Substitutions in a minibinder directed at a bS18 acetyltransferase

The target was the [ribosomal protein bS18]-alanine N-acetyltransferase of Methylophilaceae, possibly a single domain of it. The site combined strands bearing hydrophobic and acidic side chains with neighbouring helices and tyrosine-rich loops.

Target sequence: MRMEDLDTIMAIEQHIYPYPWTRGNFKDALNSGYSAWLLMHNEAIIGYSLMMLVLDEAHLLNLSIAKAYQKQGLGRYLLEYMVEIAKNNQMANMFLEVRPSNLSAIALYENMGFNEMAIRRGYYPAANGREDAVLMGLAL

Starting binder, 72 residues: SAIDEMREAAERFIESARENPSSESSRAFARLVRKFSEVFRSLSSPEDREAFRRLFRQFRRDWLRINGYPPQ

The two are predicted to dock like this:
Amino acid sequence: MRMEDLDTIMAIEQHIYPYPWTRGNFKDALNSGYSAWLLMHNEAIIGYSLMMLVLDEAHLLNLSIAKAYQKQGLGRYLLEYMVEIAKNNQMANMFLEVRPSNLSAIALYENMGFNEMAIRRGYYPAANGREDAVLMGLAL
Amino acid sequence: SAIDEMREAAERFIESARENPSSESSRAFARLVRKFSEVFRSLSSPEDREAFRRLFRQFRRDWLRINGYPPQ
Repeated sequence: MRMEDLDTIMAIEQHIYPYPWTRGNFKDALNSGYSAWLLMHNEAIIGYSLMMLVLDEAHLLNLSIAKAYQKQGLGRYLLEYMVEIAKNNQMANMFLEVRPSNLSAIALYENMGFNEMAIRRGYYPAANGREDAVLMGLAL
Repeated sequence: SAIDEMREAAERFIESARENPSSESSRAFARLVRKFSEVFRSLSSPEDREAFRRLFRQFRRDWLRINGYPPQ
């Protein structure tokens, strides 16, 4: 992922999320040296993922597939790629936060072997206040 | 101790960033993350390493509350 990809990434991000990352968030992630990758199909960007590799931990921050390409196993494909990058960088565990209402993402993470570790009350913004976060972890 | 010094530095950073969020805060965050990695490499005790992982996870959570949560 490079700065020139951000126009396409922002169009996808804003289309698929009610509370998307800003362009500034992506710029800060790239400037901070996060591990940031694209999923390509016929030279088109159809997905992306970002994680922080620090200490011996991978922190998955964003895993996104363009709406038209969802429900085709591509989220799993991209997540497997990110897991392999984390392993190749000698990370011991991968962690993430996810909304309990995001049932498809939770199912994906559970099927990949992630386990629930904690609940963070009121972590996420929501239409009628706040939504909790589920913290999940995977041993690598 | 190095862990206590990192805890204090992380707490001061979060307090300052909460009051004045800016792009300068993101660069300062990245610098502090590098310090966390340096200190972690110097820790030999499994107990100290685990305490330090917990410290970093709390620091990361506090930062994400200021700078923006993951969208999922």

The binder met the site through its second and third helices and its C-terminal tail. Each round modified the best design so far, called the reference, which was initially the starting binder. All structures and effects came from computation and not from experiment. Target residues are identified as such below, and all others belong to the binder.

Round 1. Aspartate was put in place of Glu11, phenylalanine of Ser26, methionine of Arg60 and alanine of Asn67. Glu11 had no lasting contact, Ser26 and Asn67 hydrogen-bonded to target Asp28 and Asn25 respectively, and Arg60 formed a salt bridge with target Glu97. In the presence of these substitutions, predicted binding appeared diminished. The binder shifted, and Met60 lay against target Met52 and His59. Ala67 kept the backbone bond, but positions 26 and 60 lost their polar interactions, which together may have explained the decline.

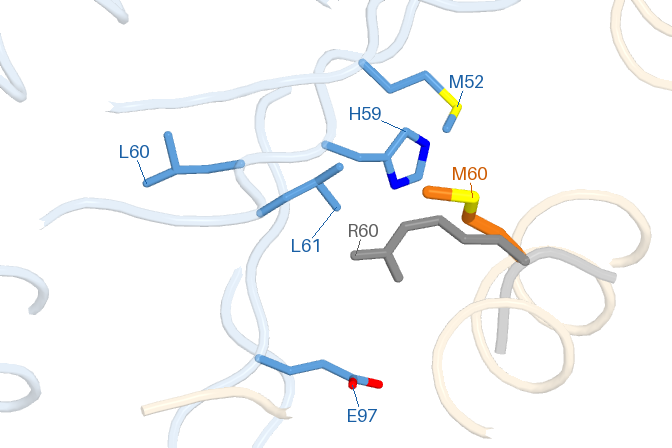
Methionine in place of Arg60 near target Met52, His59 and Glu97, with the old side chain gray, the new one orange and target residues blue. Dashes in these pictures mark polar contacts in a single prediction; a bond that most other predictions lack is treated as absent in the text.

Round 2. Arginine replaced Ser26, the partner of target Asp28, and phenylalanine replaced Pro71, which rested on target Glu13, Tyr17, Trp21 and Asn62. As a result, computed affinity was reduced. Arg26 formed a salt bridge with target Asp28, and Phe71 reached target Leu60, Leu61 and Tyr109. Accommodating the ring may have displaced other contacts, since Phe29 left target Met52 and Tyr69 left target Tyr123.

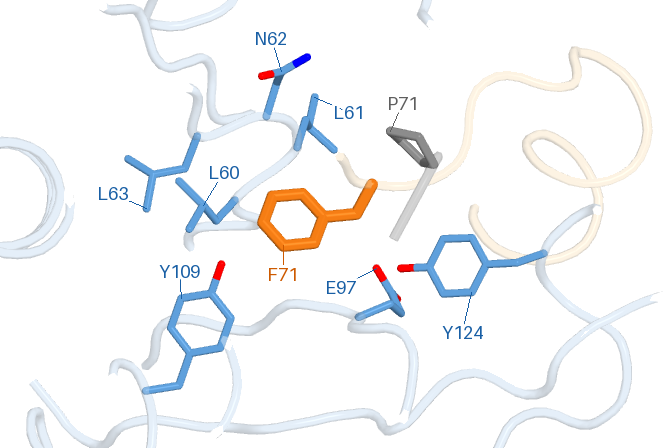
Phenylalanine in place of Pro71 near target Leu60, Leu61 and Tyr109, with the old binder overlaid on the new pose.

Round 3. Histidine replaced Ala30, methionine Phe56, threonine Arg60 and arginine Gln72. Ala30 touched target Ser32, Phe56 covered target Met52, Val54, Leu55 and His59, and both Arg60 and Gln72 bonded to target Glu97. In modelled binding, the advantage went to the reference. Arg72 paired with target Glu13, but Met56 retained only target Val54 and Leu55, and Thr60 made no salt bridge. Thinner coverage of the strands was a plausible cause.

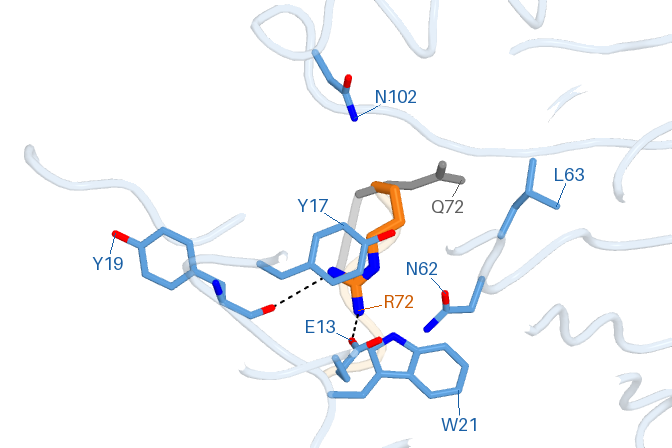
Arginine in place of Gln72 near target Glu13, Tyr17 and Trp21.

Round 4. Phenylalanine was put in place of Ser26, beside target Asp28, and methionine in place of Tyr69, which bonded to target Trp21 and lay along target Tyr123, Tyr124 and Pro125. According to the prediction, the pair made the binder far worse at holding the target. Met69 only grazed target Trp21, and Phe26 could not supply serine's hydrogen bond. Giving up two attachments without adequate replacement probably accounted for the loss.

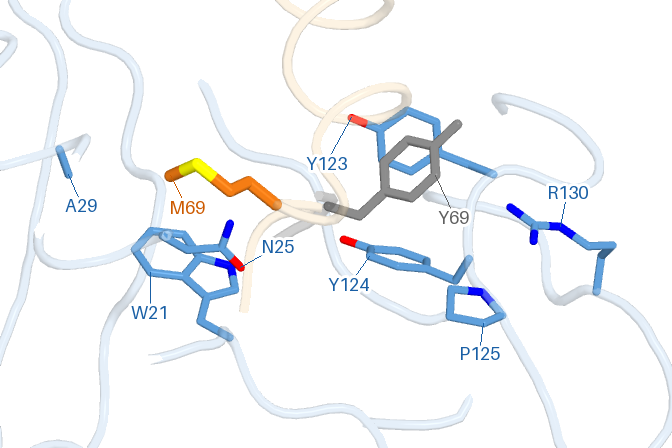
Methionine in place of Tyr69 near target Trp21, Tyr123 and Tyr124.

Round 5. Alanine was put in place of Arg61, which lay against target Arg120 and Tyr123. In its presence, predicted binding appeared enhanced, and the variant became the reference. Ala61 still touched target Arg120, while Val33 and Arg60 gained contact with target Met52. Removing a positive charge from beside another likely relieved repulsion.

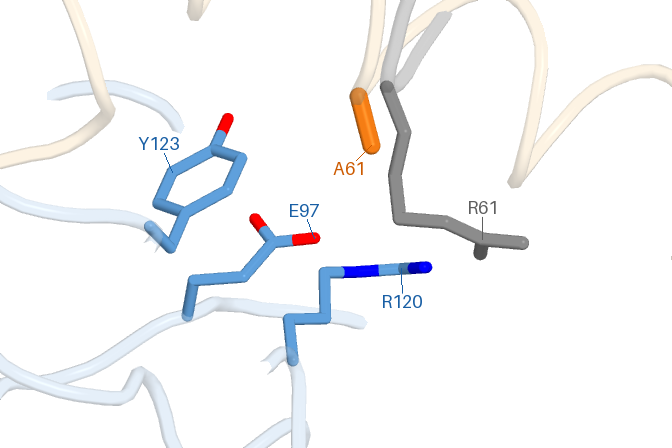
Alanine in place of Arg61 near target Glu97, Arg120 and Tyr123.

Round 6. Leucine replaced Phe29, which rested on target Met52. As a result, much of the computed affinity was lost. Leu29 merely brushed target Ser32 and Tyr34, and Arg60 also parted from target Met52. Hydrophobicity alone seemed insufficient, probably because the ring provided both reach and a flat face suited to methionine's sulfur.

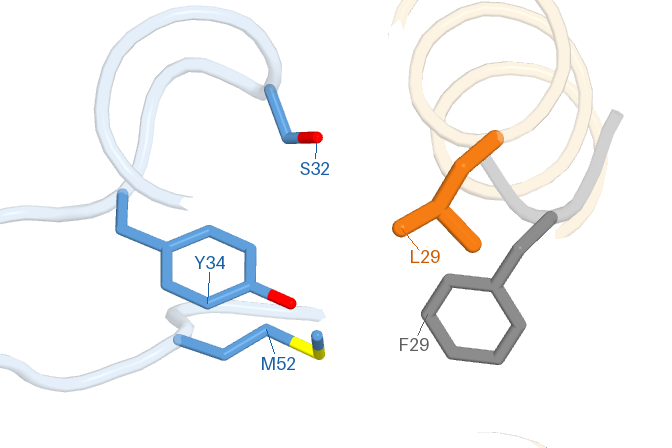
Leucine in place of Phe29 near target Ser32, Tyr34 and Met52.

Round 7. Valine replaced Ser37, glutamate Phe40, isoleucine Pro70 and glutamate Pro71. Phe40 covered target Leu55 and Asp56, Pro70 met target Tyr123, and the other two made only glancing contact. Modelled binding favored the reference by a wide margin. Val37 and Glu40 touched target Leu55, Ile70 met target Tyr124 and Pro125, and Glu71 engaged little. An acid probably suited the hydrophobic and acidic patch poorly, and removing two prolines may have loosened the tail.

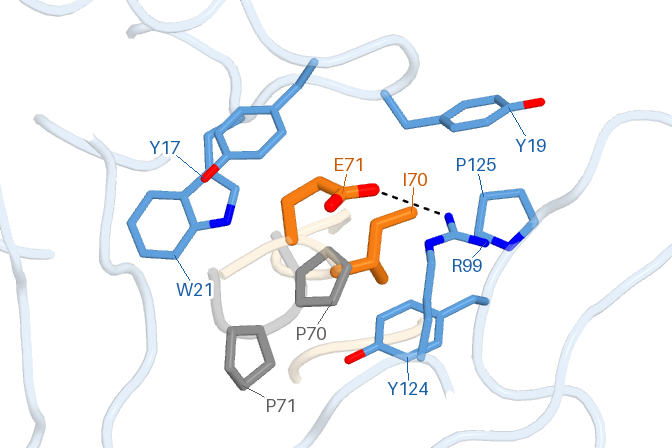
Glutamate in place of Pro71 and isoleucine in place of Pro70 near target Trp21, Tyr124 and Pro125, with the old binder overlaid on the new pose.

Round 8. Serine replaced Ala30, asparagine Phe40, glutamate Arg57 and tyrosine Gln72. Phe40 lay on target Leu55 and Asp56, Arg57 paired with target Glu57, and the others were only lightly engaged. The prediction made this binder far worse at holding the target. No reliable arrangement emerged, so new contacts could not be assigned. Repulsion between the new glutamate and target Glu57, and loss of the Phe40 ring, were possible causes.

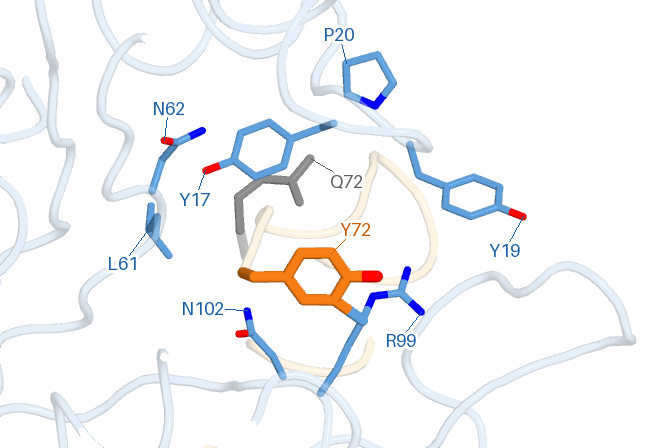
Tyrosine in place of Gln72 near target Tyr17, Leu61 and Asn62.

Round 9. Glutamine replaced both Phe36 and Arg57, proline Tyr69 and valine Gln72. Only Arg57 had been firmly engaged, against target Glu57, His59 and Phe95. In the presence of these substitutions, predicted binding appeared greatly diminished. The binder could not be placed with confidence, which left the cause unresolved.

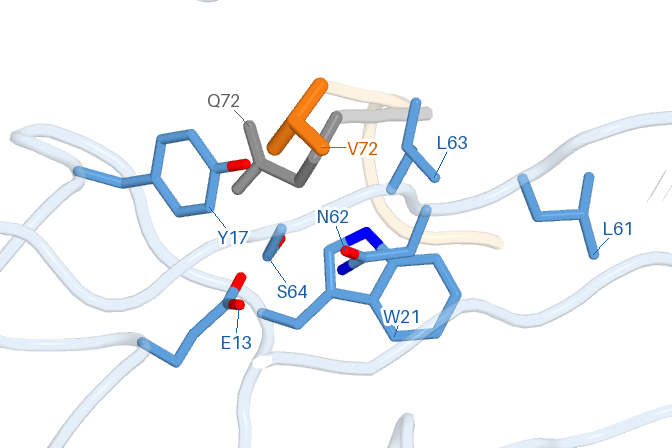
Valine in place of Gln72 near target Tyr17, Asn62 and Leu63.

Round 10. Lysine replaced Arg60, tyrosine Leu64, asparagine Tyr69 and aspartate Gln72. Arg60 bonded to target His59 and Glu97, whereas the others skimmed the surface. Computed affinity was neither appreciably gained nor lost, and the reference stood. Lys60 preserved both bonds, Tyr64 met target Trp21 and Leu61, Asn69 bonded to the target Tyr123 backbone, and Asp72 paired with target Arg99. The contacts did not explain why these additions brought no benefit.

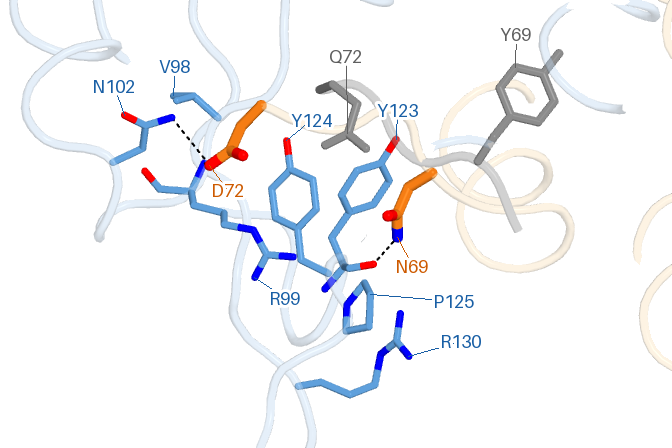
Aspartate in place of Gln72 and asparagine in place of Tyr69 near target Arg99, Asn102 and Tyr123.

Round 11. Alanine replaced Val33, methionine Ser37, glutamine Arg53 and lysine Arg65. Val33 touched target Met52 and Val54, Ser37 grazed target Val54 and Leu55, Arg53 paired with target Asp56, and Arg65 met target Gly122 and Tyr123. In modelled binding, a large advantage went to the reference. Ala33 made little contact, Met37 pressed on target Val54 and Leu55, and Lys65 behaved like arginine. Gln53 reduced the salt bridge to a hydrogen bond, a possible cost alongside the added bulk at position 37.

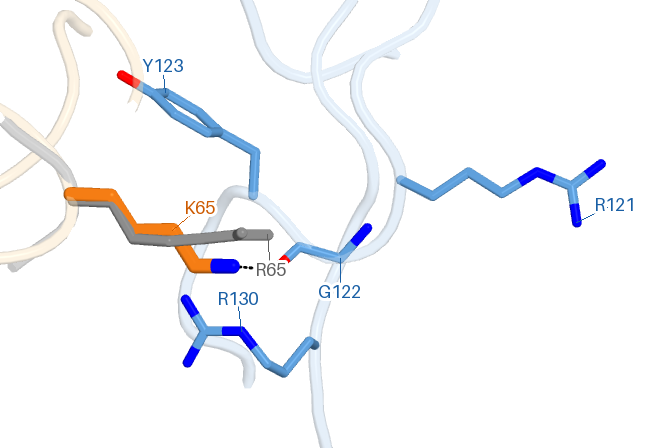
Lysine in place of Arg65 near target Gly122, Tyr123 and Arg130.

Round 12. Leucine was put in place of Phe56, which spanned target Val54, Leu55 and His59. According to the prediction, this made the binder far worse at holding the target. Leu56 fell short of target His59, and Val33, Phe40 and Arg57 also lost contacts. The ring therefore seemed to help seat both helices on the strands.

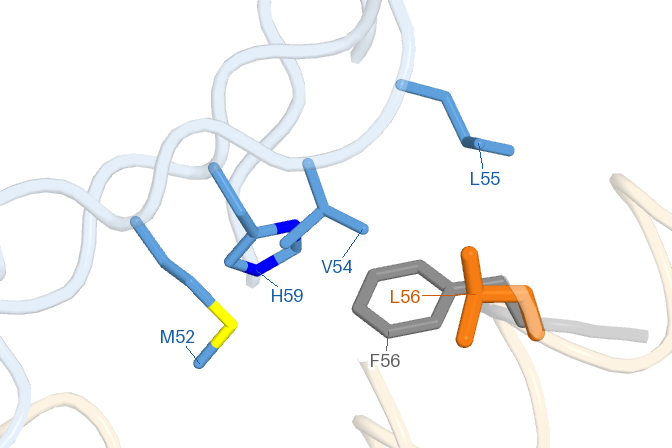
Leucine in place of Phe56 near target Val54, Leu55 and His59.

Round 13. Leucine replaced both Phe36 and Phe56, valine Leu64 and glutamine Arg65. Phe56 lay across the target strands, Arg65 bonded to the target Gly122 backbone, and the other two were marginal contacts. With these substitutions, predicted binding appeared sharply diminished. Leu36 and Val64 engaged little or nothing, and Gln65 kept only target Tyr123. The strand contacts lost in round 12 disappeared again, suggesting that Leu56 was enough to explain the result.

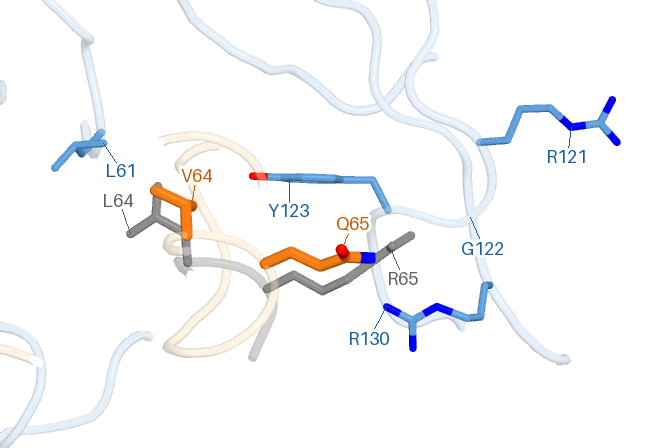
Glutamine in place of Arg65 and valine in place of Leu64 near target Leu61, Gly122 and Tyr123.

Round 14. Asparagine replaced Val33, glycine Arg53, tryptophan Phe56 and lysine Leu64. Val33 and Phe56 shared target Val54, Arg53 paired with target Asp56, and Leu64 brushed target Leu61 and Tyr123. As a result, computed affinity fell steeply, and no dependable pose was found. Glycine may have weakened the helix while removing the salt bridge, and asparagine or the larger ring may have fitted the hydrophobic patch poorly.

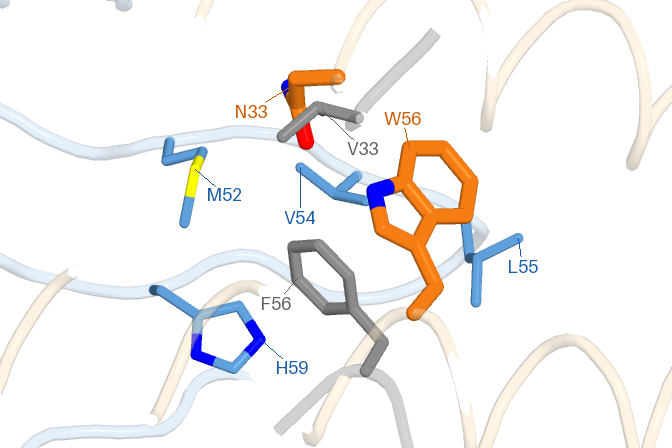
Tryptophan in place of Phe56 and asparagine in place of Val33 near target Met52, Val54 and His59.

Round 15. Glutamine was put in place of Arg60, which touched target Met52, bonded to target His59 and paired with target Glu97. Modelled binding was about tied, so the reference was retained. Gln60 kept the packing and hydrogen bond without the salt bridge. That bridge seemed dispensable, perhaps because arginine's charge was also repelled by nearby target Arg120.

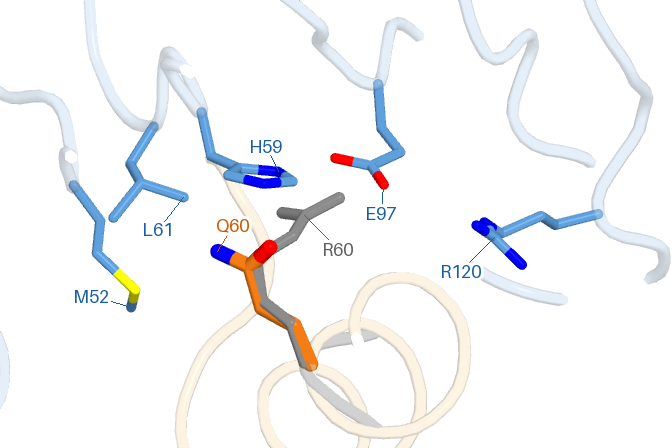
Glutamine in place of Arg60 near target His59, Glu97 and Arg120.

Round 16. Alanine replaced Val33, which touched target Met52 and Val54, and histidine replaced Arg57, the salt-bridge partner of target Glu57. According to the prediction, the pair made the binder better at holding the target, and both were carried forward. His57 hydrogen-bonded to target Glu57 and lay against target Phe95. Ala33 scarcely reached target Val54, but Arg34 and Ser37 gained bonds to the backbone of target Ser32 and Leu55, suggesting that the second helix had settled differently.

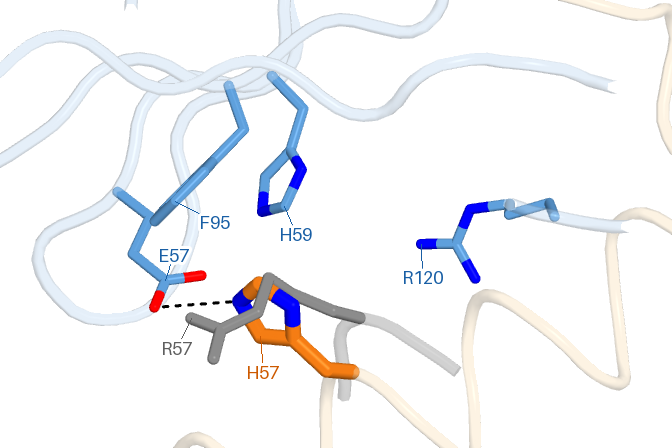
Histidine in place of Arg57 near target Glu57, His59 and Phe95.

Round 17. Arginine was put back in place of His57, which contacted target Glu57 and Phe95, while Ala33 remained. In its presence, predicted binding appeared diminished, and histidine was kept. The salt bridge returned, but Arg34 lost its bond to target Ser32 and Leu64 left target Tyr123. This isolated a benefit from histidine, whose compact ring probably fitted the acidic and aromatic neighbours better.

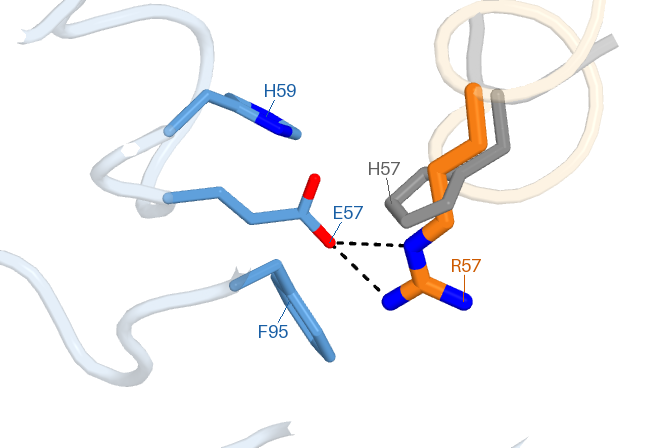
Arginine in place of His57 near target Glu57, His59 and Phe95.

Round 18. Glutamine replaced both Arg65 and Pro70, alanine Asn67 and methionine Tyr69. Arg65 grazed target Arg121, Asn67 had no stable partner, Tyr69 rested on target Trp21 and Asn25, and Pro70 met target Trp21 and Tyr124. As a result, computed affinity was gained, and the variant became the reference. Both glutamines bonded to the target Tyr123 backbone, and the Ala67 backbone bonded to target Asn25. Unlike in round 4, Met69 preserved the contacts tyrosine had been making. The added hydrogen bonds likely helped, although no substitution could be credited alone.

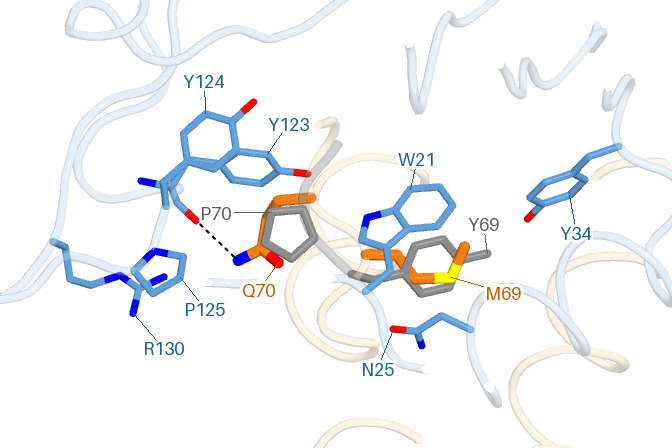
Glutamine in place of Pro70 and methionine in place of Tyr69 near target Trp21, Asn25 and Tyr123.

The round 18 design was the best overall, with a confidently modelled interface and far better predicted binding than the start. It carried Ala33, His57, Ala61, Gln65, Ala67, Met69 and Gln70.

Final binder: SAIDEMREAAERFIESARENPSSESSRAFARLARKFSEVFRSLSSPEDREAFRRLFHQFRADWLQIAGMQPQ

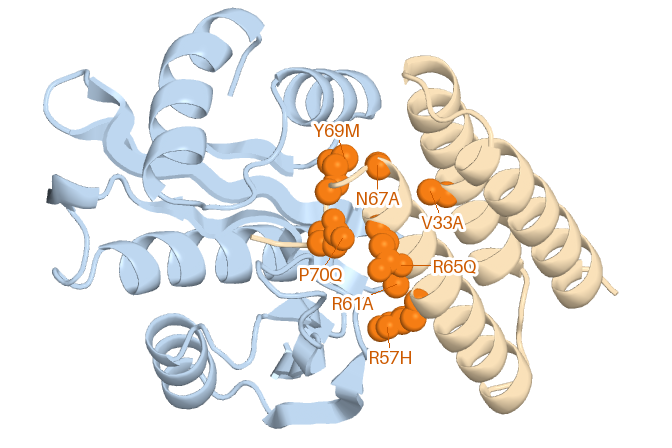
The final complex, with the target pale blue, the binder pale orange and side chains that differ from the start as orange spheres.

The predictions favored aromatic coverage of target Met52, Val54 and Leu55. Phenylalanine at binder positions 29 and 56 had the clearest support, since leucine at either was very costly, while Phe40 was tested only alongside other changes. At the acidic edge, the favored designs kept Arg53 against target Asp56 and preferred histidine to arginine opposite target Glu57. Position 60 accepted a long polar side chain that bonded to target His59, charged or not, and position 61 did better with small, neutral alanine beside target Arg120. Toward the tail, glutamines at 65 and 70 bonding to the target Tyr123 backbone were favored as part of a group. The predictions argued against shrinking the central rings and placing like charges together, and gave no assurance that extra contacts or salt bridges would improve a design.